User: What is the target, and where does the antibody sit on it?

Expert: It is large ribosomal subunit protein bL21 from Spirochaetota. The modelled site spans strands and loops bearing both hydrophobic and charged residues.

User: Here is the target sequence: MYTICEIKGKQYQIEEGKEYRVDFLNLDKDSEVVINEILLLRSDNGEVKVGMPFISSAKVHLKVVEPLYKDKKVYAFKYKRRKGYRKLKGHRQKYSVIKVEKIEI

Here is the starting Fv, numbered sequentially along each chain: VH: QVQLPESGPRLVKPSETLSLTCSVSGESISRAGVMWTWIRQHPGKGLEWIGNIYSSGDTQYSPSLKTRLTISIDTSKNQFYLRLNSATAADTAVYYCARVRLERPERGLYSPIIDVWGQGTTVTVSS VL: DIVMTQSPLSLPVTPGEPASISCRSSQSLQHSEGKNYLDWYLQKPGQSPQLLIYLASYRFSGVPDRFSGSGSGTYFTLKISRVEAEDVGVYYCMQAIQLPPTFGQGTKVEIK

Are the results measured?

Expert: No. Every structure, gain, loss and unchanged result is a computational estimate.

User: The first mutant combines heavy-chain D58Y with light-chain E33T and I97M. D58 forms a salt bridge with target K49 near E47, I97 grazes target P53, and E33 has no stable contact. Is predicted binding tighter, looser or the same?

Expert: Much looser, with no reliable placement. Losing the salt bridge may contribute, but the swaps cannot be separated. The starting Fv remains the parent sequence.

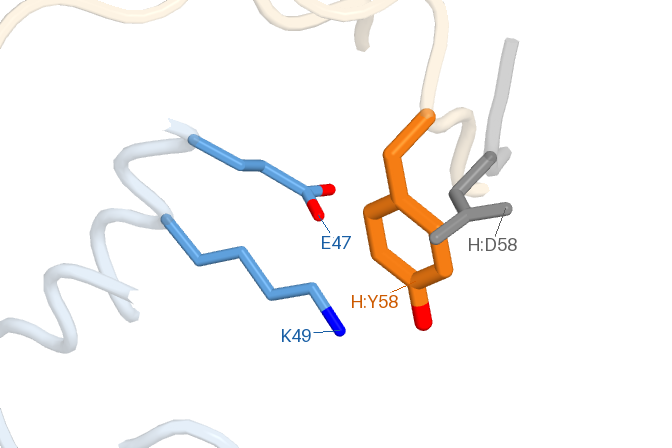
Heavy-chain D58Y is shown with target E47 and K49, with the old side chain gray, the new one orange and target residues blue. Here and below, any dashes link polar atoms that lie close in one sampled model; some don't hold up in repeat predictions, and the text doesn't count them.

User: Heavy-chain P105 has no stable contact, and light-chain A96 brushes target M52 and P53. True or false: P105A with A96H costs predicted binding.

Expert: False; it gains, and both swaps enter the parent sequence. H96, in CDR-L3, rests against target M52, while heavy-chain Y110 and light-chain Y37 gain hydrogen bonds to target Q13 and E6, respectively. Histidine plausibly fills space beside the methionine, though P105A could help by relaxing CDR-H3.

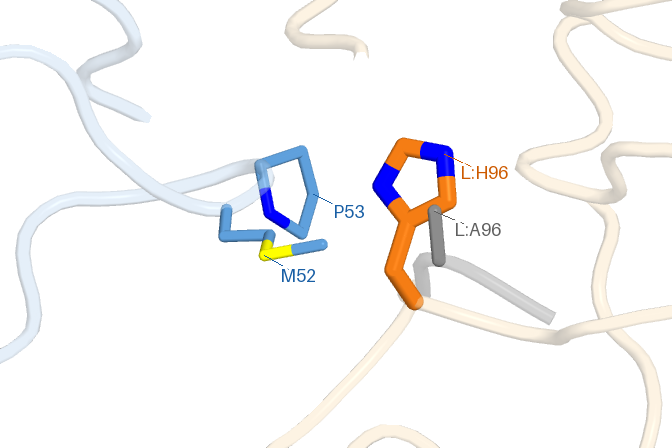
Light-chain A96H is shown with target M52 and P53.

User: What's the likely effect of heavy-chain S56D and D58E with light-chain G34R? S56 hydrogen-bonds to target E47, D58 pairs with target K49, and G34 has no lasting contact.

Expert: Likely no real change, so the parent sequence stays. Both CDR-H2 acids pair with K49, and E58 hydrogen-bonds to target S57. Repulsion between D56 and E47, plus lost light-chain packing, may offset that.

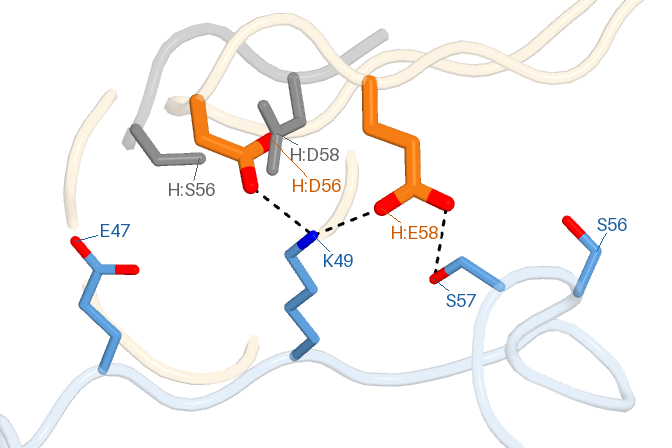
Heavy-chain S56D and D58E are shown with target E47, K49, S56 and S57.

User: Next come heavy-chain D58K and light-chain Y37V and H96L. On the target, D58 pairs with K49, Y37 contacts E6, P53 and F54, and H96 meets M52. Your verdict?

Expert: Predicted binding is far looser, and the docking is uncertain. Lysine facing K49 would presumably be repelled, although either light-chain swap could also hurt.

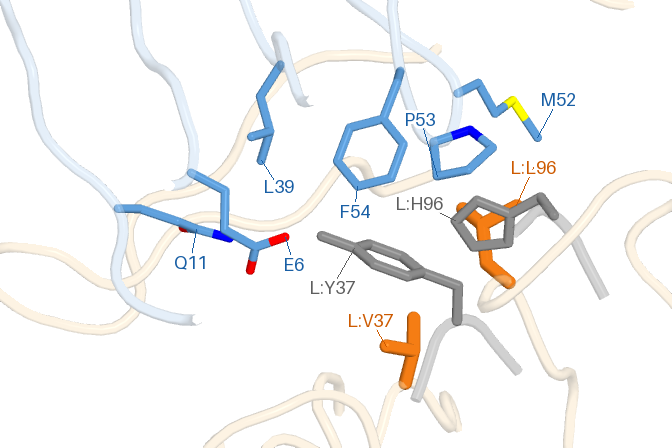
Light-chain Y37V and H96L are shown with target E6, M52, P53 and F54.

User: Heavy-chain L102, in CDR-H3, nestles against target L39, L40 and V50. True or false: L102Q costs predicted binding.

Expert: True, and heavily; no dependable arrangement emerges. This lone swap suggests that the hydrophobic patch accommodates a polar amide poorly.

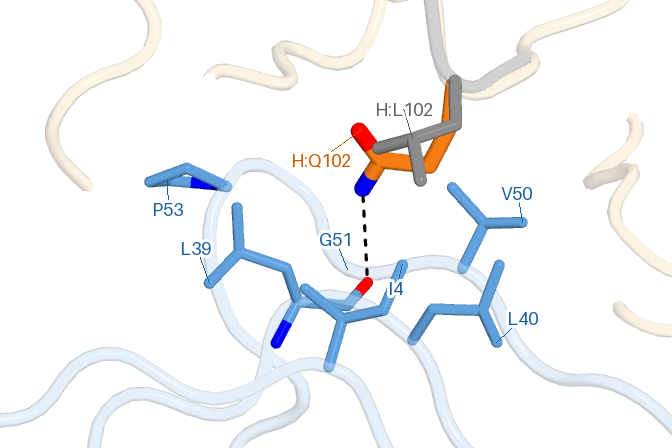
Heavy-chain L102Q is shown with target L39, L40 and V50.

User: Heavy-chain Y54 lies against target K49 and hydrogen-bonds to the V50 backbone. What's the likely effect of Y54R?

Expert: Likely a loss in binding. Arginine keeps both contacts, but heavy-chain M35 leaves target M52. Replacing an aromatic ring with a positive charge beside K49 is probably unfavorable.

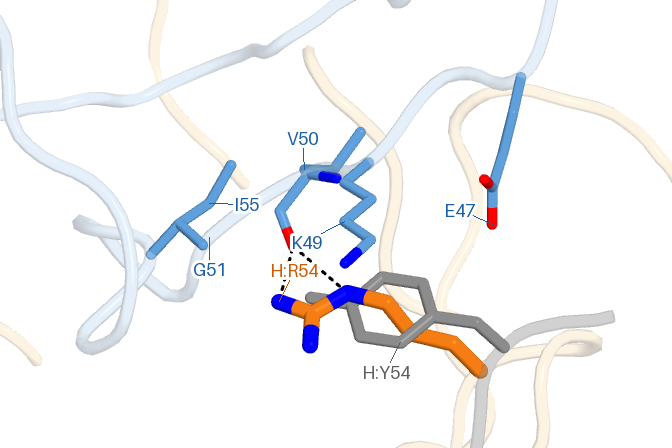
Heavy-chain Y54R is shown with target K49 and V50.

User: Heavy-chain Y110 touches target I4 and hydrogen-bonds to Q13 and, through its own backbone, Q11. Is Y110S tighter, looser or the same?

Expert: Looser, by prediction. The backbone bond survives, but the I4 and Q13 contacts disappear, presumably because serine is too short.

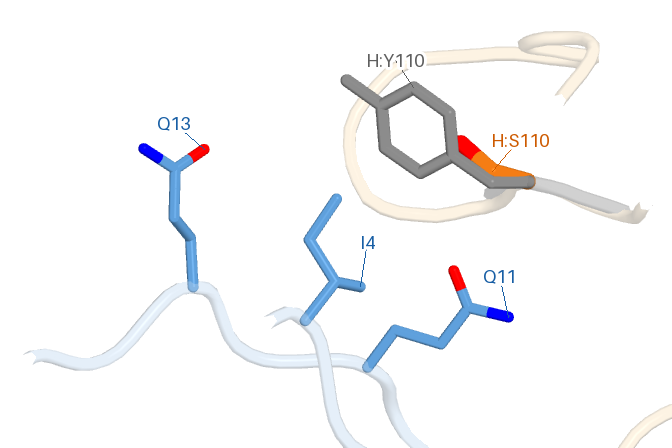
Heavy-chain Y110S is shown with target I4, Q11 and Q13.

User: Heavy-chain A32, in CDR-H1, leans on target V48. True or false: A32G costs predicted binding.

Expert: False; it is about the same. Glycine only skims V48, while heavy-chain M35 gains contact with target V50. The methyl group seems dispensable, but the parent sequence keeps alanine.

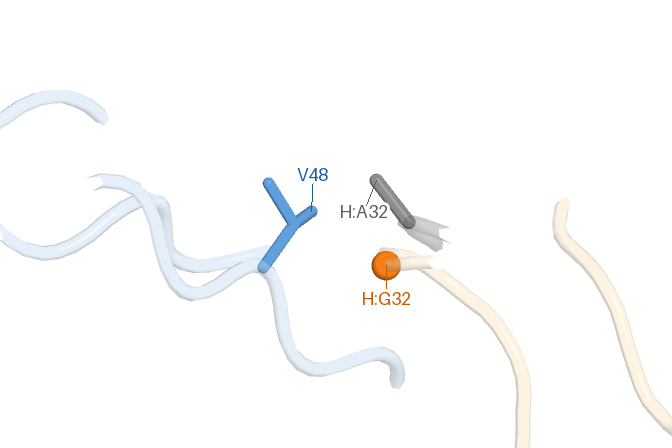
Heavy-chain A32G is shown with target V48.

User: What should I expect from heavy-chain L102Y and G108N with light-chain Y37L? On the target, L102 covers L39, L40 and V50, G108 grazes Q11, and Y37 contacts E6, P53 and F54.

Expert: A large predicted loss, without a trustworthy placement. Tyrosine may crowd the patch that leucine fits, though the other swaps could share responsibility.

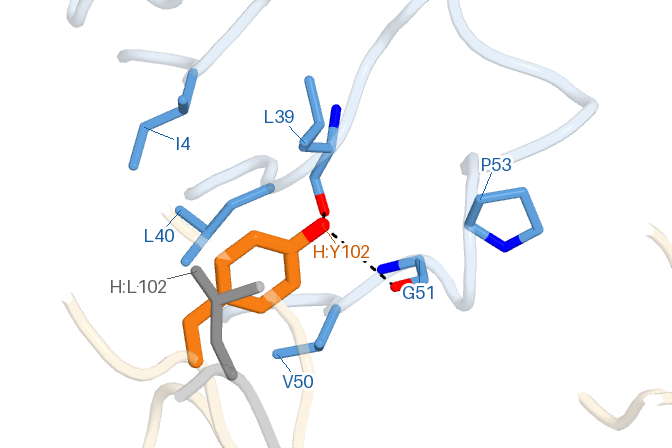
Heavy-chain L102Y is shown with target L39, L40 and V50.

User: Give a verdict on heavy-chain G33F with Y54R. G33 shares a backbone hydrogen bond with target V48, and Y54 contacts target K49 and V50.

Expert: Much looser in the prediction, with the docking unresolved. Y54R alone does less harm, suggesting that phenylalanine disrupts the close backbone approach glycine allows.

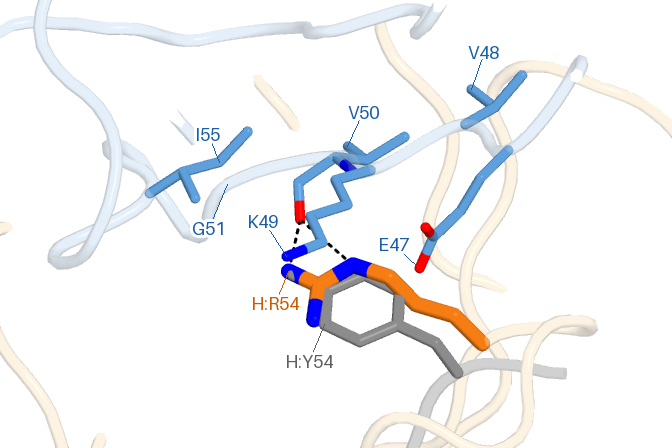
Heavy-chain Y54R is shown with target V48, K49 and V50.

User: Light-chain P101 has no stable target contact in the current parent sequence. What's the likely effect of P101L?

Expert: A predicted gain in binding, and the swap joins the parent sequence. Leucine reaches target M52, probably extending its hydrophobic enclosure. Light-chain H31 also gains a hydrogen bond to target E37.

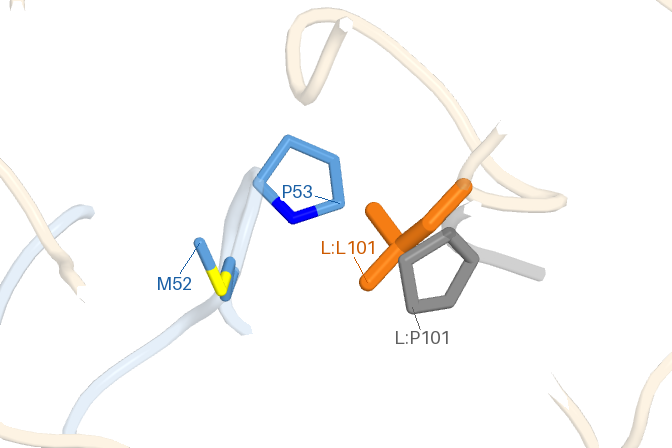
Light-chain P101L is shown with target M52 and P53.

User: Now take heavy-chain A32F with light-chain H31L and Y37N. On the target, A32 touches V48, H31 bonds to E6 and E37, and Y37 contacts E6 and F54. Tighter, looser or the same?

Expert: About the same computed binding, so none is kept. F32 spreads over target G46, E47 and V48, while both CDR-L1 positions lose their hydrogen bonds. Added packing may balance those losses.

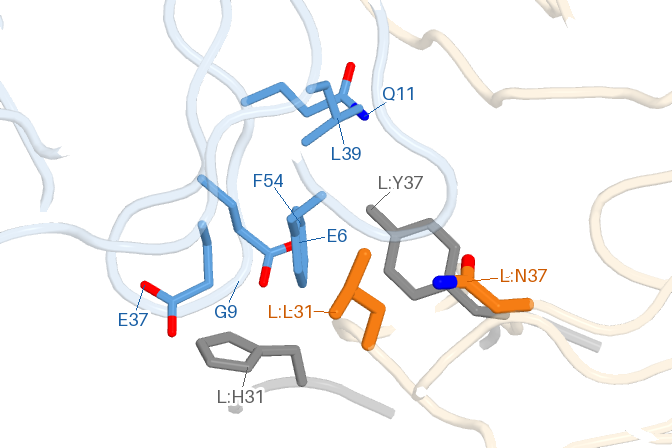
Light-chain H31L and Y37N are shown with target E6, E37 and F54.

User: Heavy-chain S56 now brushes target E47 and K49, heavy-chain D58 pairs with K49, and light-chain Q30 has no lasting contact. True or false: S56D, D58E and Q30R together cost predicted binding.

Expert: False; it gains, and all three enter the parent sequence. Both acids form salt bridges with K49, E58 bonds to target S57, and R30 finds no stable partner. The same acids were neutral alongside light-chain G34R in an earlier parent sequence. Here D56 shows no close approach to E47, which may help, but the cause is not isolated.

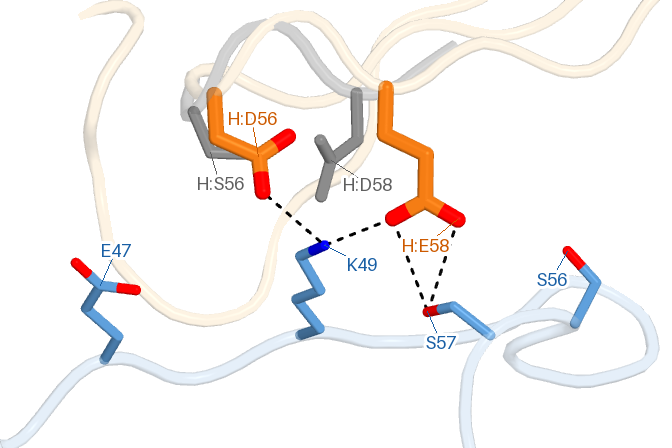
Heavy-chain S56D and D58E are shown with target E47, K49, S56 and S57.

User: What's the likely effect of heavy-chain Y110L and I113W with light-chain L99I? On the target, Y110 contacts I4, Q11 and Q13, I113 skims M52, and L99 rests on P53.

Expert: A large expected loss, with no reliable complex. Leucine cannot make tyrosine's side-chain hydrogen bond, and tryptophan may crowd the interface, but the blame is uncertain.

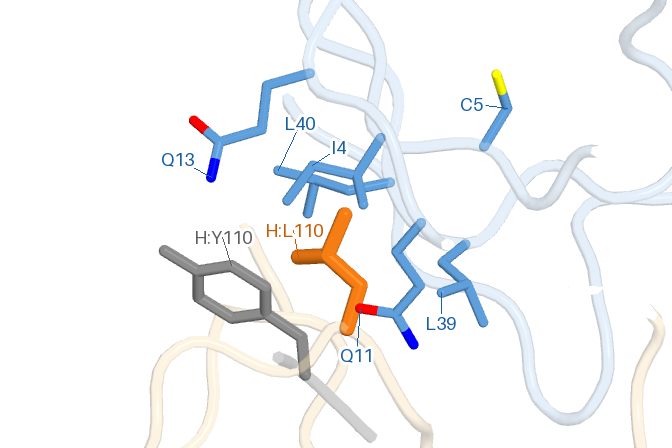
Heavy-chain Y110L, overlaid on the parent sequence's pose, is shown with target I4, Q11 and Q13.

User: Your verdict on heavy-chain A32V, L102R and I114V? On the target, A32 touches V48, L102 meets L40 and V50, and I114 meets M52.

Expert: Far looser predicted binding. Those contacts persist, and R102 adds a hydrogen bond to target Q11, but heavy-chain Y110 loses target I4 and Q13. Placing a charge on the hydrophobic patch is a plausible cause, though the valines may contribute.

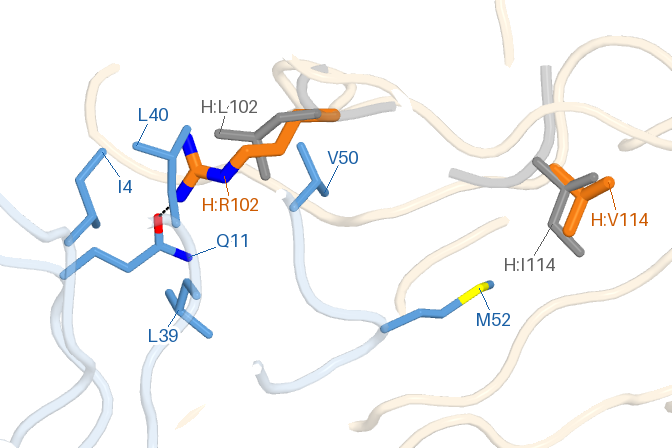
Heavy-chain L102R and I114V are shown with target Q11, L40, V50 and M52.

User: Light-chain K35 grazes target G9, and light-chain L101 presses on target M52. True or false: K35A with L101P costs predicted binding.

Expert: True. A35 only brushes target E6 and G9, proline loses M52, and light-chain L99 leaves target P53. Undoing the earlier leucine gain probably matters, although K35A is not tested alone.

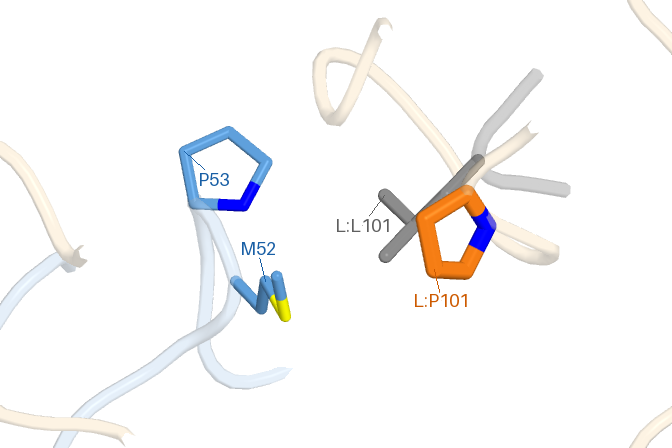
Light-chain L101P is shown with target M52 and P53.

User: Which design comes out best overall?

Expert: The one carrying heavy-chain S56D, D58E and P105A with light-chain Q30R, A96H and P101L. It is predicted to bind far better than the start, with a confidently modelled interface.

Its sequence is: VH: QVQLPESGPRLVKPSETLSLTCSVSGESISRAGVMWTWIRQHPGKGLEWIGNIYSDGETQYSPSLKTRLTISIDTSKNQFYLRLNSATAADTAVYYCARVRLERAERGLYSPIIDVWGQGTTVTVSS VL: DIVMTQSPLSLPVTPGEPASISCRSSQSLRHSEGKNYLDWYLQKPGQSPQLLIYLASYRFSGVPDRFSGSGSGTYFTLKISRVEAEDVGVYYCMQHIQLPLTFGQGTKVEIK

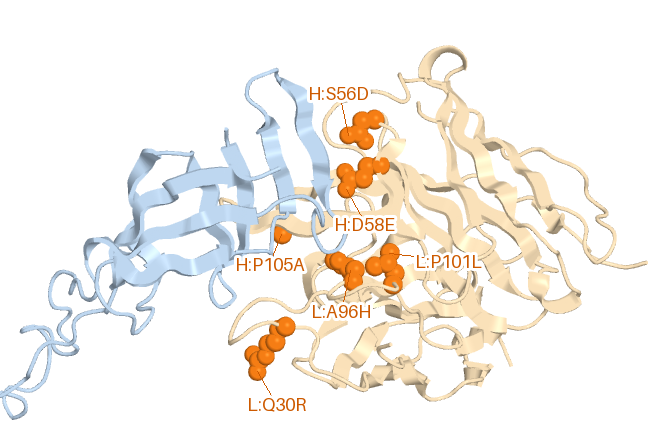
The final complex is shown with the target pale blue, the binder pale orange and side chains differing from the start as orange spheres.

User: What does this target want from a binder?

Expert: The predictions favor a hydrophobic center: leucine at heavy-chain 102 against target L40 and V50, and close packing around target M52 from heavy-chain M35, V100, P112 and I114 and light-chain H96 and L101.

Around it, they favor heavy-chain tyrosines at 54, beside target K49 and V50, and at 110, reaching target I4 and Q13. Heavy-chain glycine 33 suits backbone pairing with target V48, and acids at heavy-chain 56 and 58 suit K49, although their benefit depends on context. Heavy-chain 32 appears more permissive.

They disfavor polar or charged replacements for heavy-chain L102, positive charge facing K49, shortening heavy-chain Y110 and, probably, bulk at heavy-chain 33.